Scientist: A cysteine sits on a strand at the binding site of our target, a bacterial DUF5615 domain-containing protein. The design facing it is an 87-residue minibinder.

Target sequence: MKFLADMGVSQTVVKTLRDNDYDALHLREQGLQRLAGPLIVEKAIEENRIILTFDLDFADLLAIGSLSLPSVIIFRLQKTNPAFVSARLLSVIEECEQALNRGAIIIIDDSRCRLRRLPLNG

Starting binder: MEEEVRRILRELVREKLREEGIEVSEERFREYVERLVEAAKRPKALGLVPGEGVLALPVPLDGEGDYLFIDIPEKYYELFEKYARSQ

Folding the sequences together gives this model.
């Protein structure tokens, strides 16, 4: 699985993914600090990457286009320190690998995660 | 050592299910505990957050893709690290 973290996600989370043998990129490392959400979606599709974000607007972007990809993981955590975010993320990607490869939105809360298969409207 | 890990995970799952108001069959409960015992052999998140519940394992619930995180209290940290190392 390959990942793309937006500016809201700590680079420490990306480093943790790499330390666990995942192919992960951060927008800042690519010089794309100002890339707009629709273009982030396009980049993720082109590169076959799962988007990591705290921004719920990505769900709207996928719904509007009736997109089957990219998969998006949206953090809704009260604890946002990178170690806690990384712990939740690693647990989710291991458990939900098949859904993430096929197209899903996963919302991670402190106590639960919820998975919805793409496309959202059908 | 595995039996002690299993006993602790059984307690943690029971407590979490009660806290969330979730009822599952005894067979489903045993499946959850055994999944966690196996996952604890190779914990990816254990030790990432000193002083906090450091192993988050989703346990599938009945329903559409809902998962529950089971955190390991810090007091069991050394036991779970030792268990993983012995594997």
């Amino acid at each position: 699985m390959k990942f793309l973290a937006d500016m809201g996600v700590s680079q420490t989370v990306v480093k943790t993914l790499r330390d666990n043998d995942y192919d992960a990129l951060h927008l800042r490392e690519q010089g794309l600090q100002r890339l707009a959400g629709p273009l982030i979606v396009e980049k993720a599709i082109e590169e076959n990457r799962i988007i990591l974000t705290f921004d719920l607007d990505f769900a709207d972007l996928l719904a509007i286009g009736s997109l089957s990809l990219p998969s998006v993981i949206i953090f809704r955590l009260q604890k946002t320190n990178p170690a806690f975010v990384s712990a939740r993320l690693l647990s989710v990607i291991e458990e939900c690998e098949q859904a993430l490869n096929r197209g899903a939105i996963i919302i991670i809360d402190d106590s639960r995660c919820r998975l919805r298969r793409l496309p959202l409207n059908g | 050592m595995e039996e002690e890990v299993r006993r602790i995970l059984r307690e943690l799952v029971r407590e979490k299910l009660r806290e969330e108001g979730i009822e599952v069959s005894e067979e489903r409960f045993r499946e959850y505990v055994e999944r966690l015992v196996e996952a604890a052999k190779r914990p990816k998140a254990l030790g990432l957050v000193p002083g906090e519940g450091v192993l988050a394992l989703p346990v599938p619930l009945d329903g559409e893709g809902d998962y529950l995180f089971i955190d390991i209290p810090e007091k069991y940290y050394e036991l779970f690290e030792k268990y993983a190392r012995s594997q």

How do they meet?

Colleague: The binder's second strand pairs with the target strand carrying that cysteine, C113, while its first strand and loops lie against a target helix. All structures and outcomes here come from computation rather than experiment.

Scientist: What does the loop edit V49K do in the first round?

Colleague: Predicted affinity holds about level, so the start remains the baseline. Valine touches target A83, whereas lysine finds no lasting partner, suggesting that contact is dispensable.

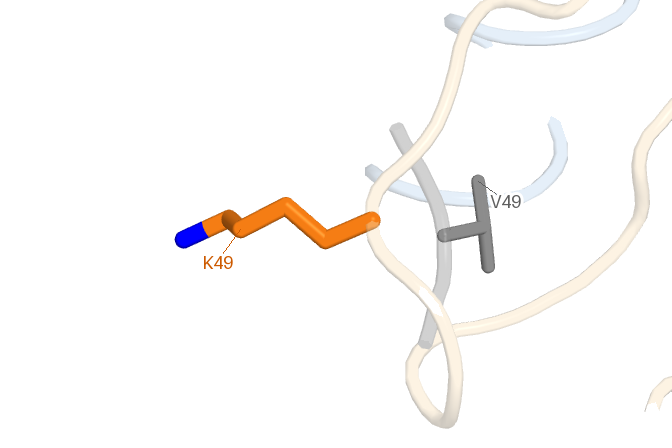
V49K is shown with the old binder overlaid on the new pose, old side chain gray and new orange; target residues, blue elsewhere, are too distant to draw. Throughout, dashed lines are the polar contacts of just the one model drawn; only those that persist from model to model count as bonds in the text.

Scientist: And F69A, on the second strand?

Colleague: It is predicted to diminish binding. Phenylalanine nestles among target R88, V92, I108 and S111 through C113. Alanine probably leaves that space empty, though this variant cannot be placed reliably.

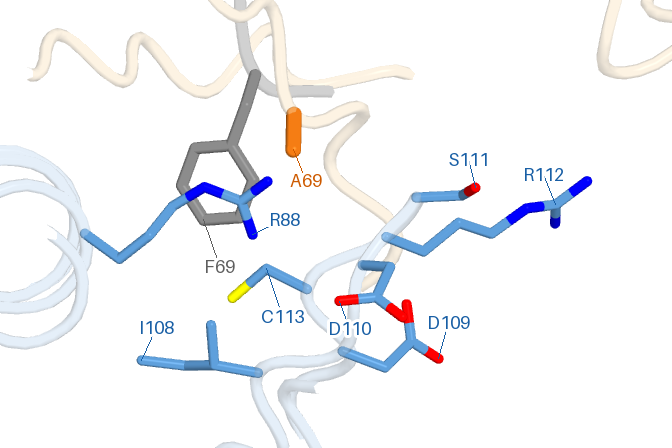
F69A is shown with target R88, I108 and S111 through C113.

Scientist: What about K16A, in the first helix?

Colleague: Predicted binding hardly moves, and the baseline stays. Lysine only grazes target S111, so alanine seems to have little to lose.

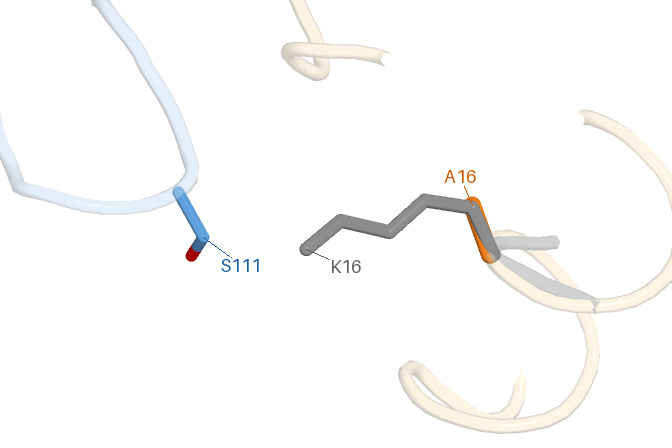
K16A appears beside target S111.

Scientist: How does P58V fare, on the first strand?

Colleague: Predicted affinity increases, making this the baseline. Proline touches target S91 and E95, and valine keeps E95. Elsewhere, binder K16 settles against target S111, and binder D66 forms a salt bridge with target R112. Valine suits strands and restores the backbone NH that proline lacks, which may help seat the binder.

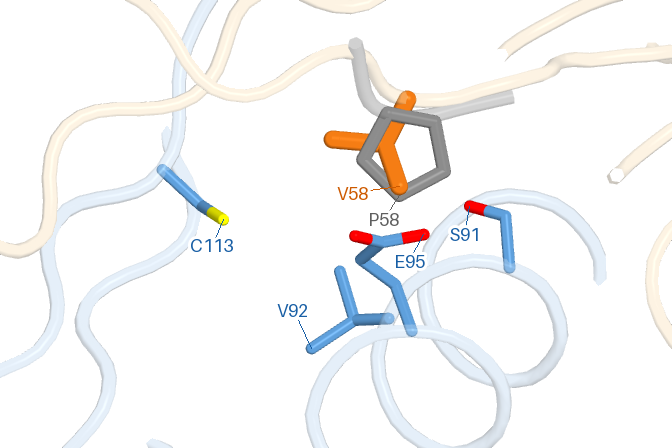
P58V is drawn with target S91, V92, E95 and C113.

Scientist: What happens with V54R, in a loop?

Colleague: Predicted affinity is much the same, so valine stays. Arginine trades contact with target F84 and A87 for A83, which binder V49 releases. This patch appears tolerant.

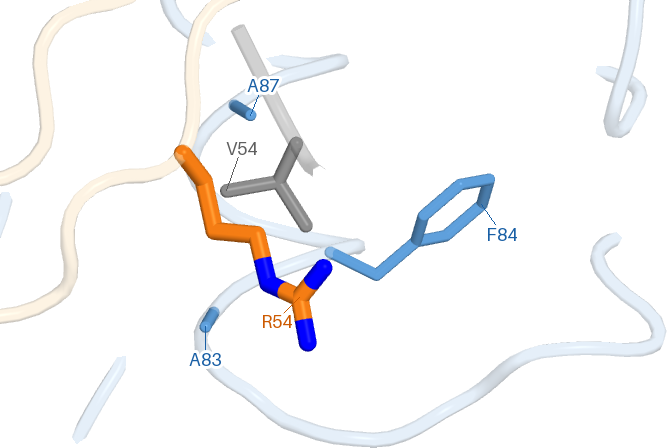
V54R appears with target A83, F84 and A87.

Scientist: Back on the second strand, what about F69Q?

Colleague: Predicted affinity decreases sharply. Glutamine hydrogen-bonds to the backbone of target D109 and R112 but loses V92 and I108. New polar bonds, here and at target S91, apparently cannot replace that hydrophobic contact.

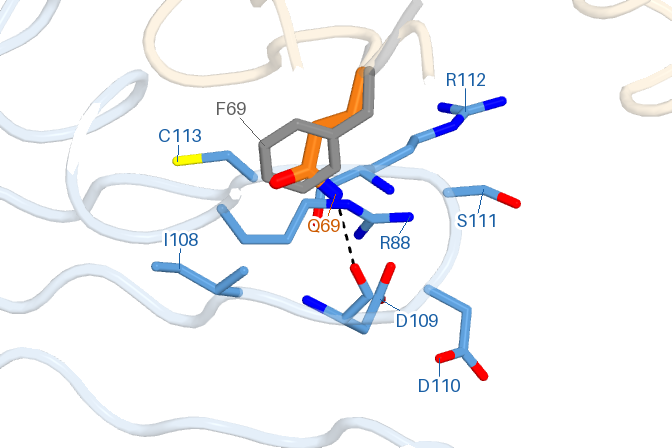
F69Q is shown with target R88 and I108 through C113.

Scientist: And E20G, in the first helix?

Colleague: That edit is predicted to diminish binding. Glutamate hydrogen-bonds to target S111 and pairs its charge with target R112. Glycine does neither, and binder K16 also slips off S111.

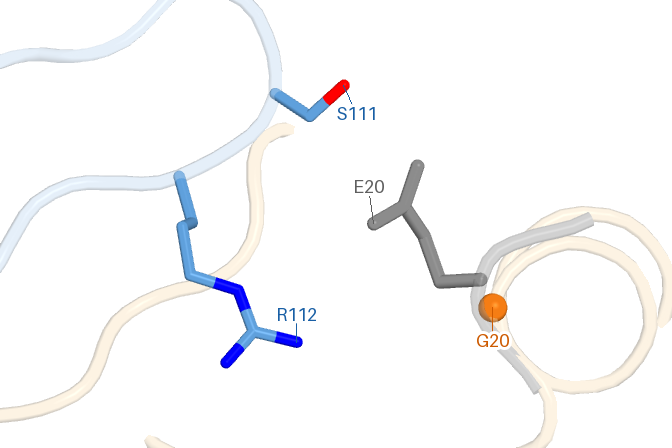
E20G is drawn beside target S111 and R112.

Scientist: What does D66N do on the second strand?

Colleague: It is predicted to boost binding and joins the baseline. The salt bridge to target R112 disappears, and neutral asparagine only brushes target C113 and R114. However, binder E20 gains a backbone hydrogen bond with R112. Perhaps removing a competing negative charge helps E20 engage.

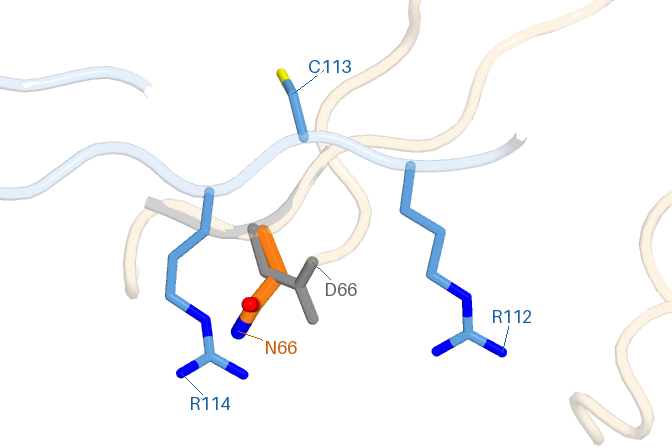
D66N appears with target R112, C113 and R114.

Scientist: How about the loop edit R42H?

Colleague: This round brings a large decrease in predicted affinity. Arginine lies against target E94 and forms a salt bridge, while the shorter, mostly neutral histidine scarcely reaches it. Binder A45 loses E94 too, so that acid looks like an important anchor.

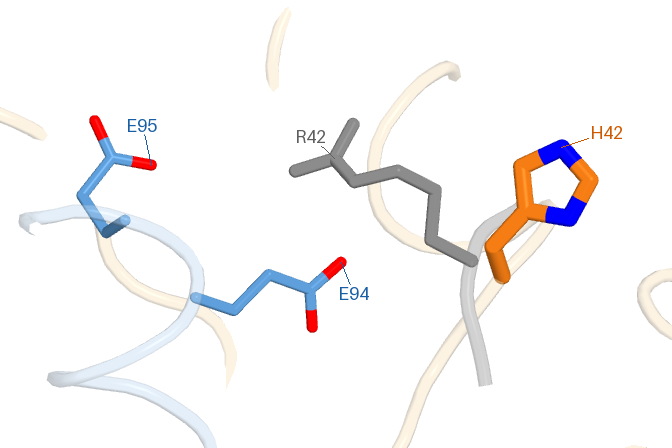
R42H is shown with target E94 and E95.

Scientist: What comes of F69Y?

Colleague: It is predicted to diminish binding greatly. Tyrosine hydrogen-bonds to the backbone of target D109 and R112, but loses V92, I108 and the backbone pairing with S111. Its hydroxyl may pull the ring out of position.

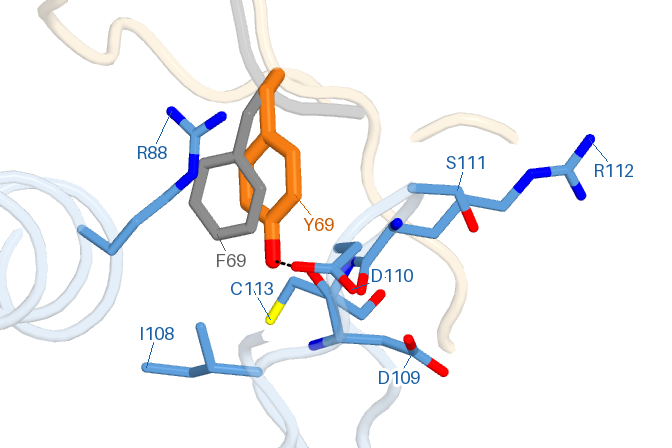
F69Y is drawn with target R88 and I108 through C113.

Scientist: And next door on that strand, L68Q?

Colleague: Predicted affinity decreases. Both side chains merely skim target S111 and R112, so their own contacts don't explain it. Binder K16 and E20 lose hydrogen bonds to that stretch, suggesting leucine helps position the first helix.

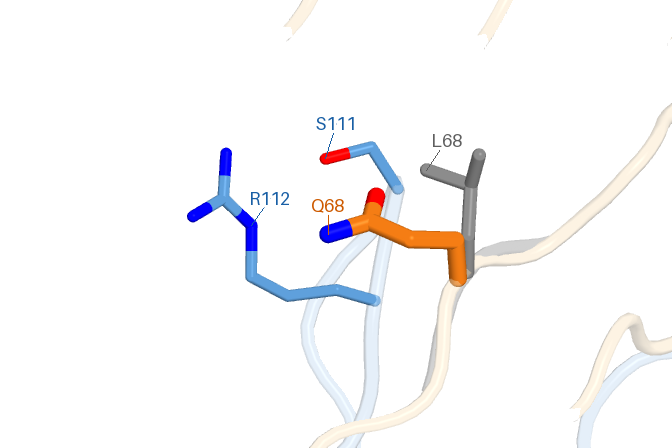
L68Q appears beside target S111 and R112.

Scientist: What about A45S, in a loop?

Colleague: Serine is predicted to diminish binding. It keeps alanine's backbone hydrogen bond with target S91 but no longer rests on E94, and binder R35 loses its salt bridge to target E95. A hydroxyl may fit poorly here.

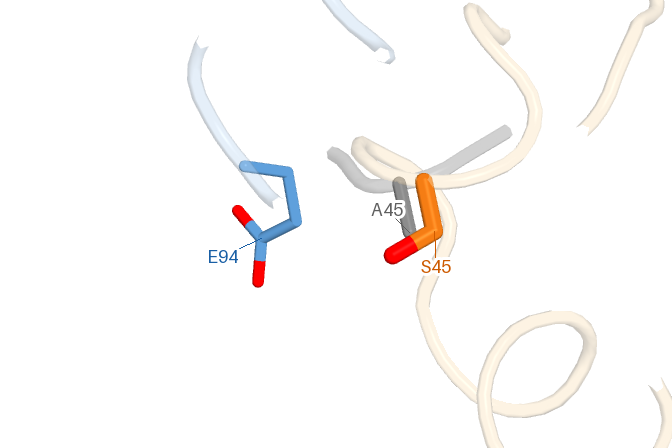
A45S is shown beside target E94.

Scientist: How does Y67E fare, on the second strand?

Colleague: Predicted affinity decreases steeply. Tyrosine covers target E95, C96, C113 and L115 and pairs with the C113 backbone. Glutamate would bring charge to a largely nonpolar patch beside an acid, but its placement is too uncertain to confirm that explanation.

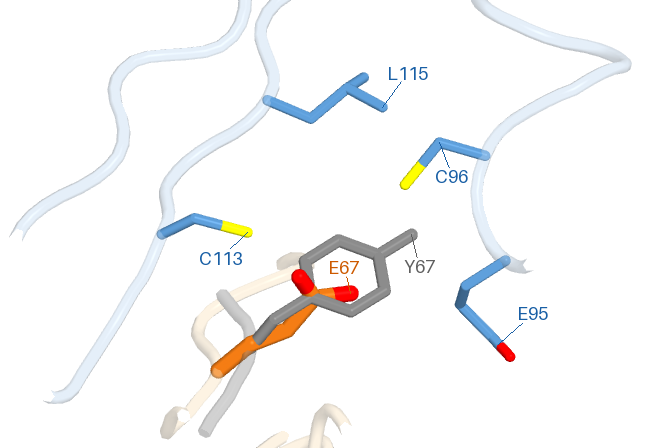
Y67E is overlaid on the earlier design's pose, with target E95, C96, C113 and L115.

Scientist: And F69L?

Colleague: Leucine is predicted to diminish binding substantially. It keeps the backbone pairing with target S111 and still touches R112, but loses R88, V92, I108 and C113. Being hydrophobic seems insufficient without phenylalanine's reach and shape.

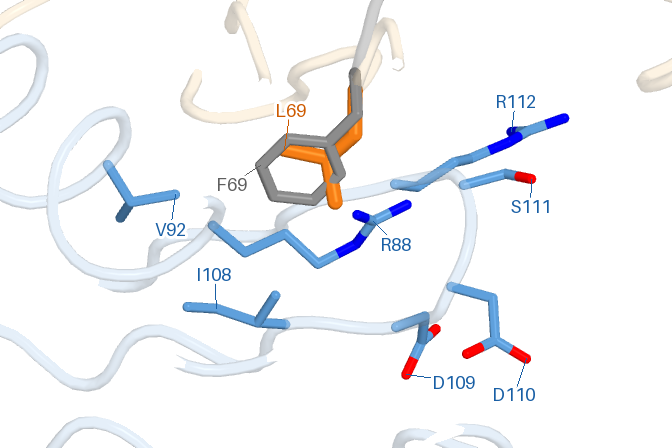
F69L appears with target R88, V92 and I108 through R112.

Scientist: What does K16Q do in the first helix?

Colleague: Predicted binding is essentially unchanged, so lysine stays. Its hydrogen bond to target S111 fades to a glancing touch with glutamine. Binder E52 gains a hydrogen bond to target T16, possibly compensating.

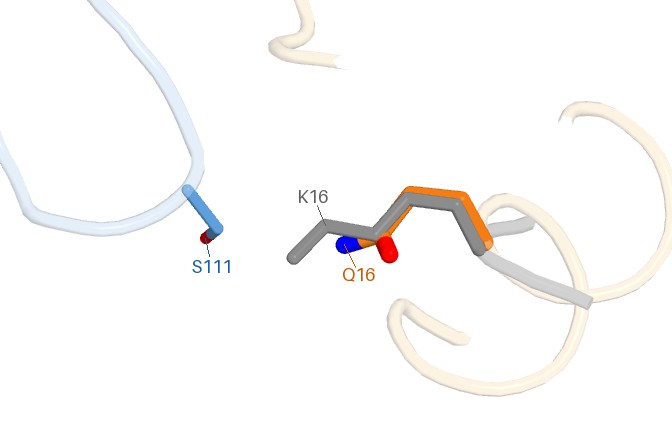
K16Q is drawn beside target S111.

Scientist: And A56V, on the first strand?

Colleague: Predicted affinity increases, and the edit enters the baseline. Alanine's backbone hydrogen bond with target S91 goes, but binder V58 picks one up, while the new valine leans on target A87 and R88. Its branched side chain probably fills the space against the helix better.

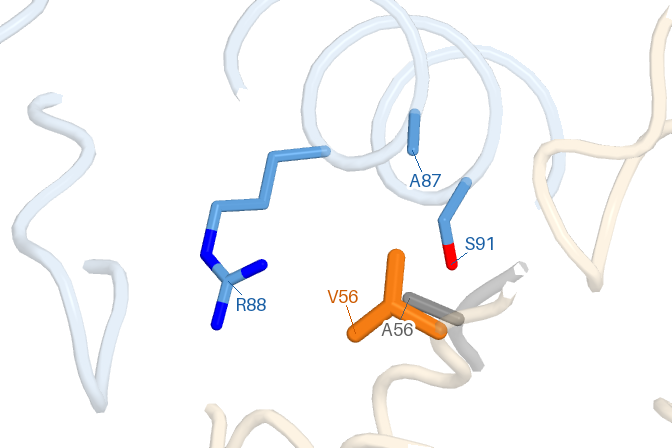
A56V is shown with target A87, R88 and S91.

Scientist: Which design comes out best overall?

Colleague: The one carrying P58V, D66N and A56V, with predicted affinity far above the start and a confidently modelled interface.

Final binder: MEEEVRRILRELVREKLREEGIEVSEERFREYVERLVEAAKRPKALGLVPGEGVLVLVVPLDGEGNYLFIDIPEKYYELFEKYARSQ

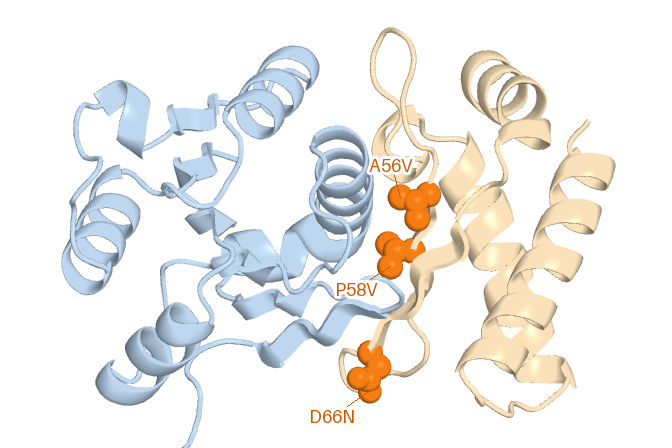
The final complex shows the target in pale blue and the binder in pale orange, with P58V, D66N and A56V as orange spheres.

Scientist: So what does this target want from a binder?

Colleague: The predictions favor a binder whose backbone pairs with target S111, C113 and L115 while presenting aromatic side chains: Y67 over the target's cysteines, and F69 reaching target V92 and I108. Against the target helix, they favor valines at binder positions 56 and 58 and alanine at 45.

Charge appears to help in particular places, with binder E20 facing target R112 and binder R42 facing target E94, while position 66 does better with asparagine than aspartate. Binder positions 16, 49 and 54 tolerate the edits tried. The predictions argue against breaking those favored salt bridges, putting an acid at 67, making 68 polar, or replacing F69 with something smaller or more polar, even when it adds hydrogen bonds.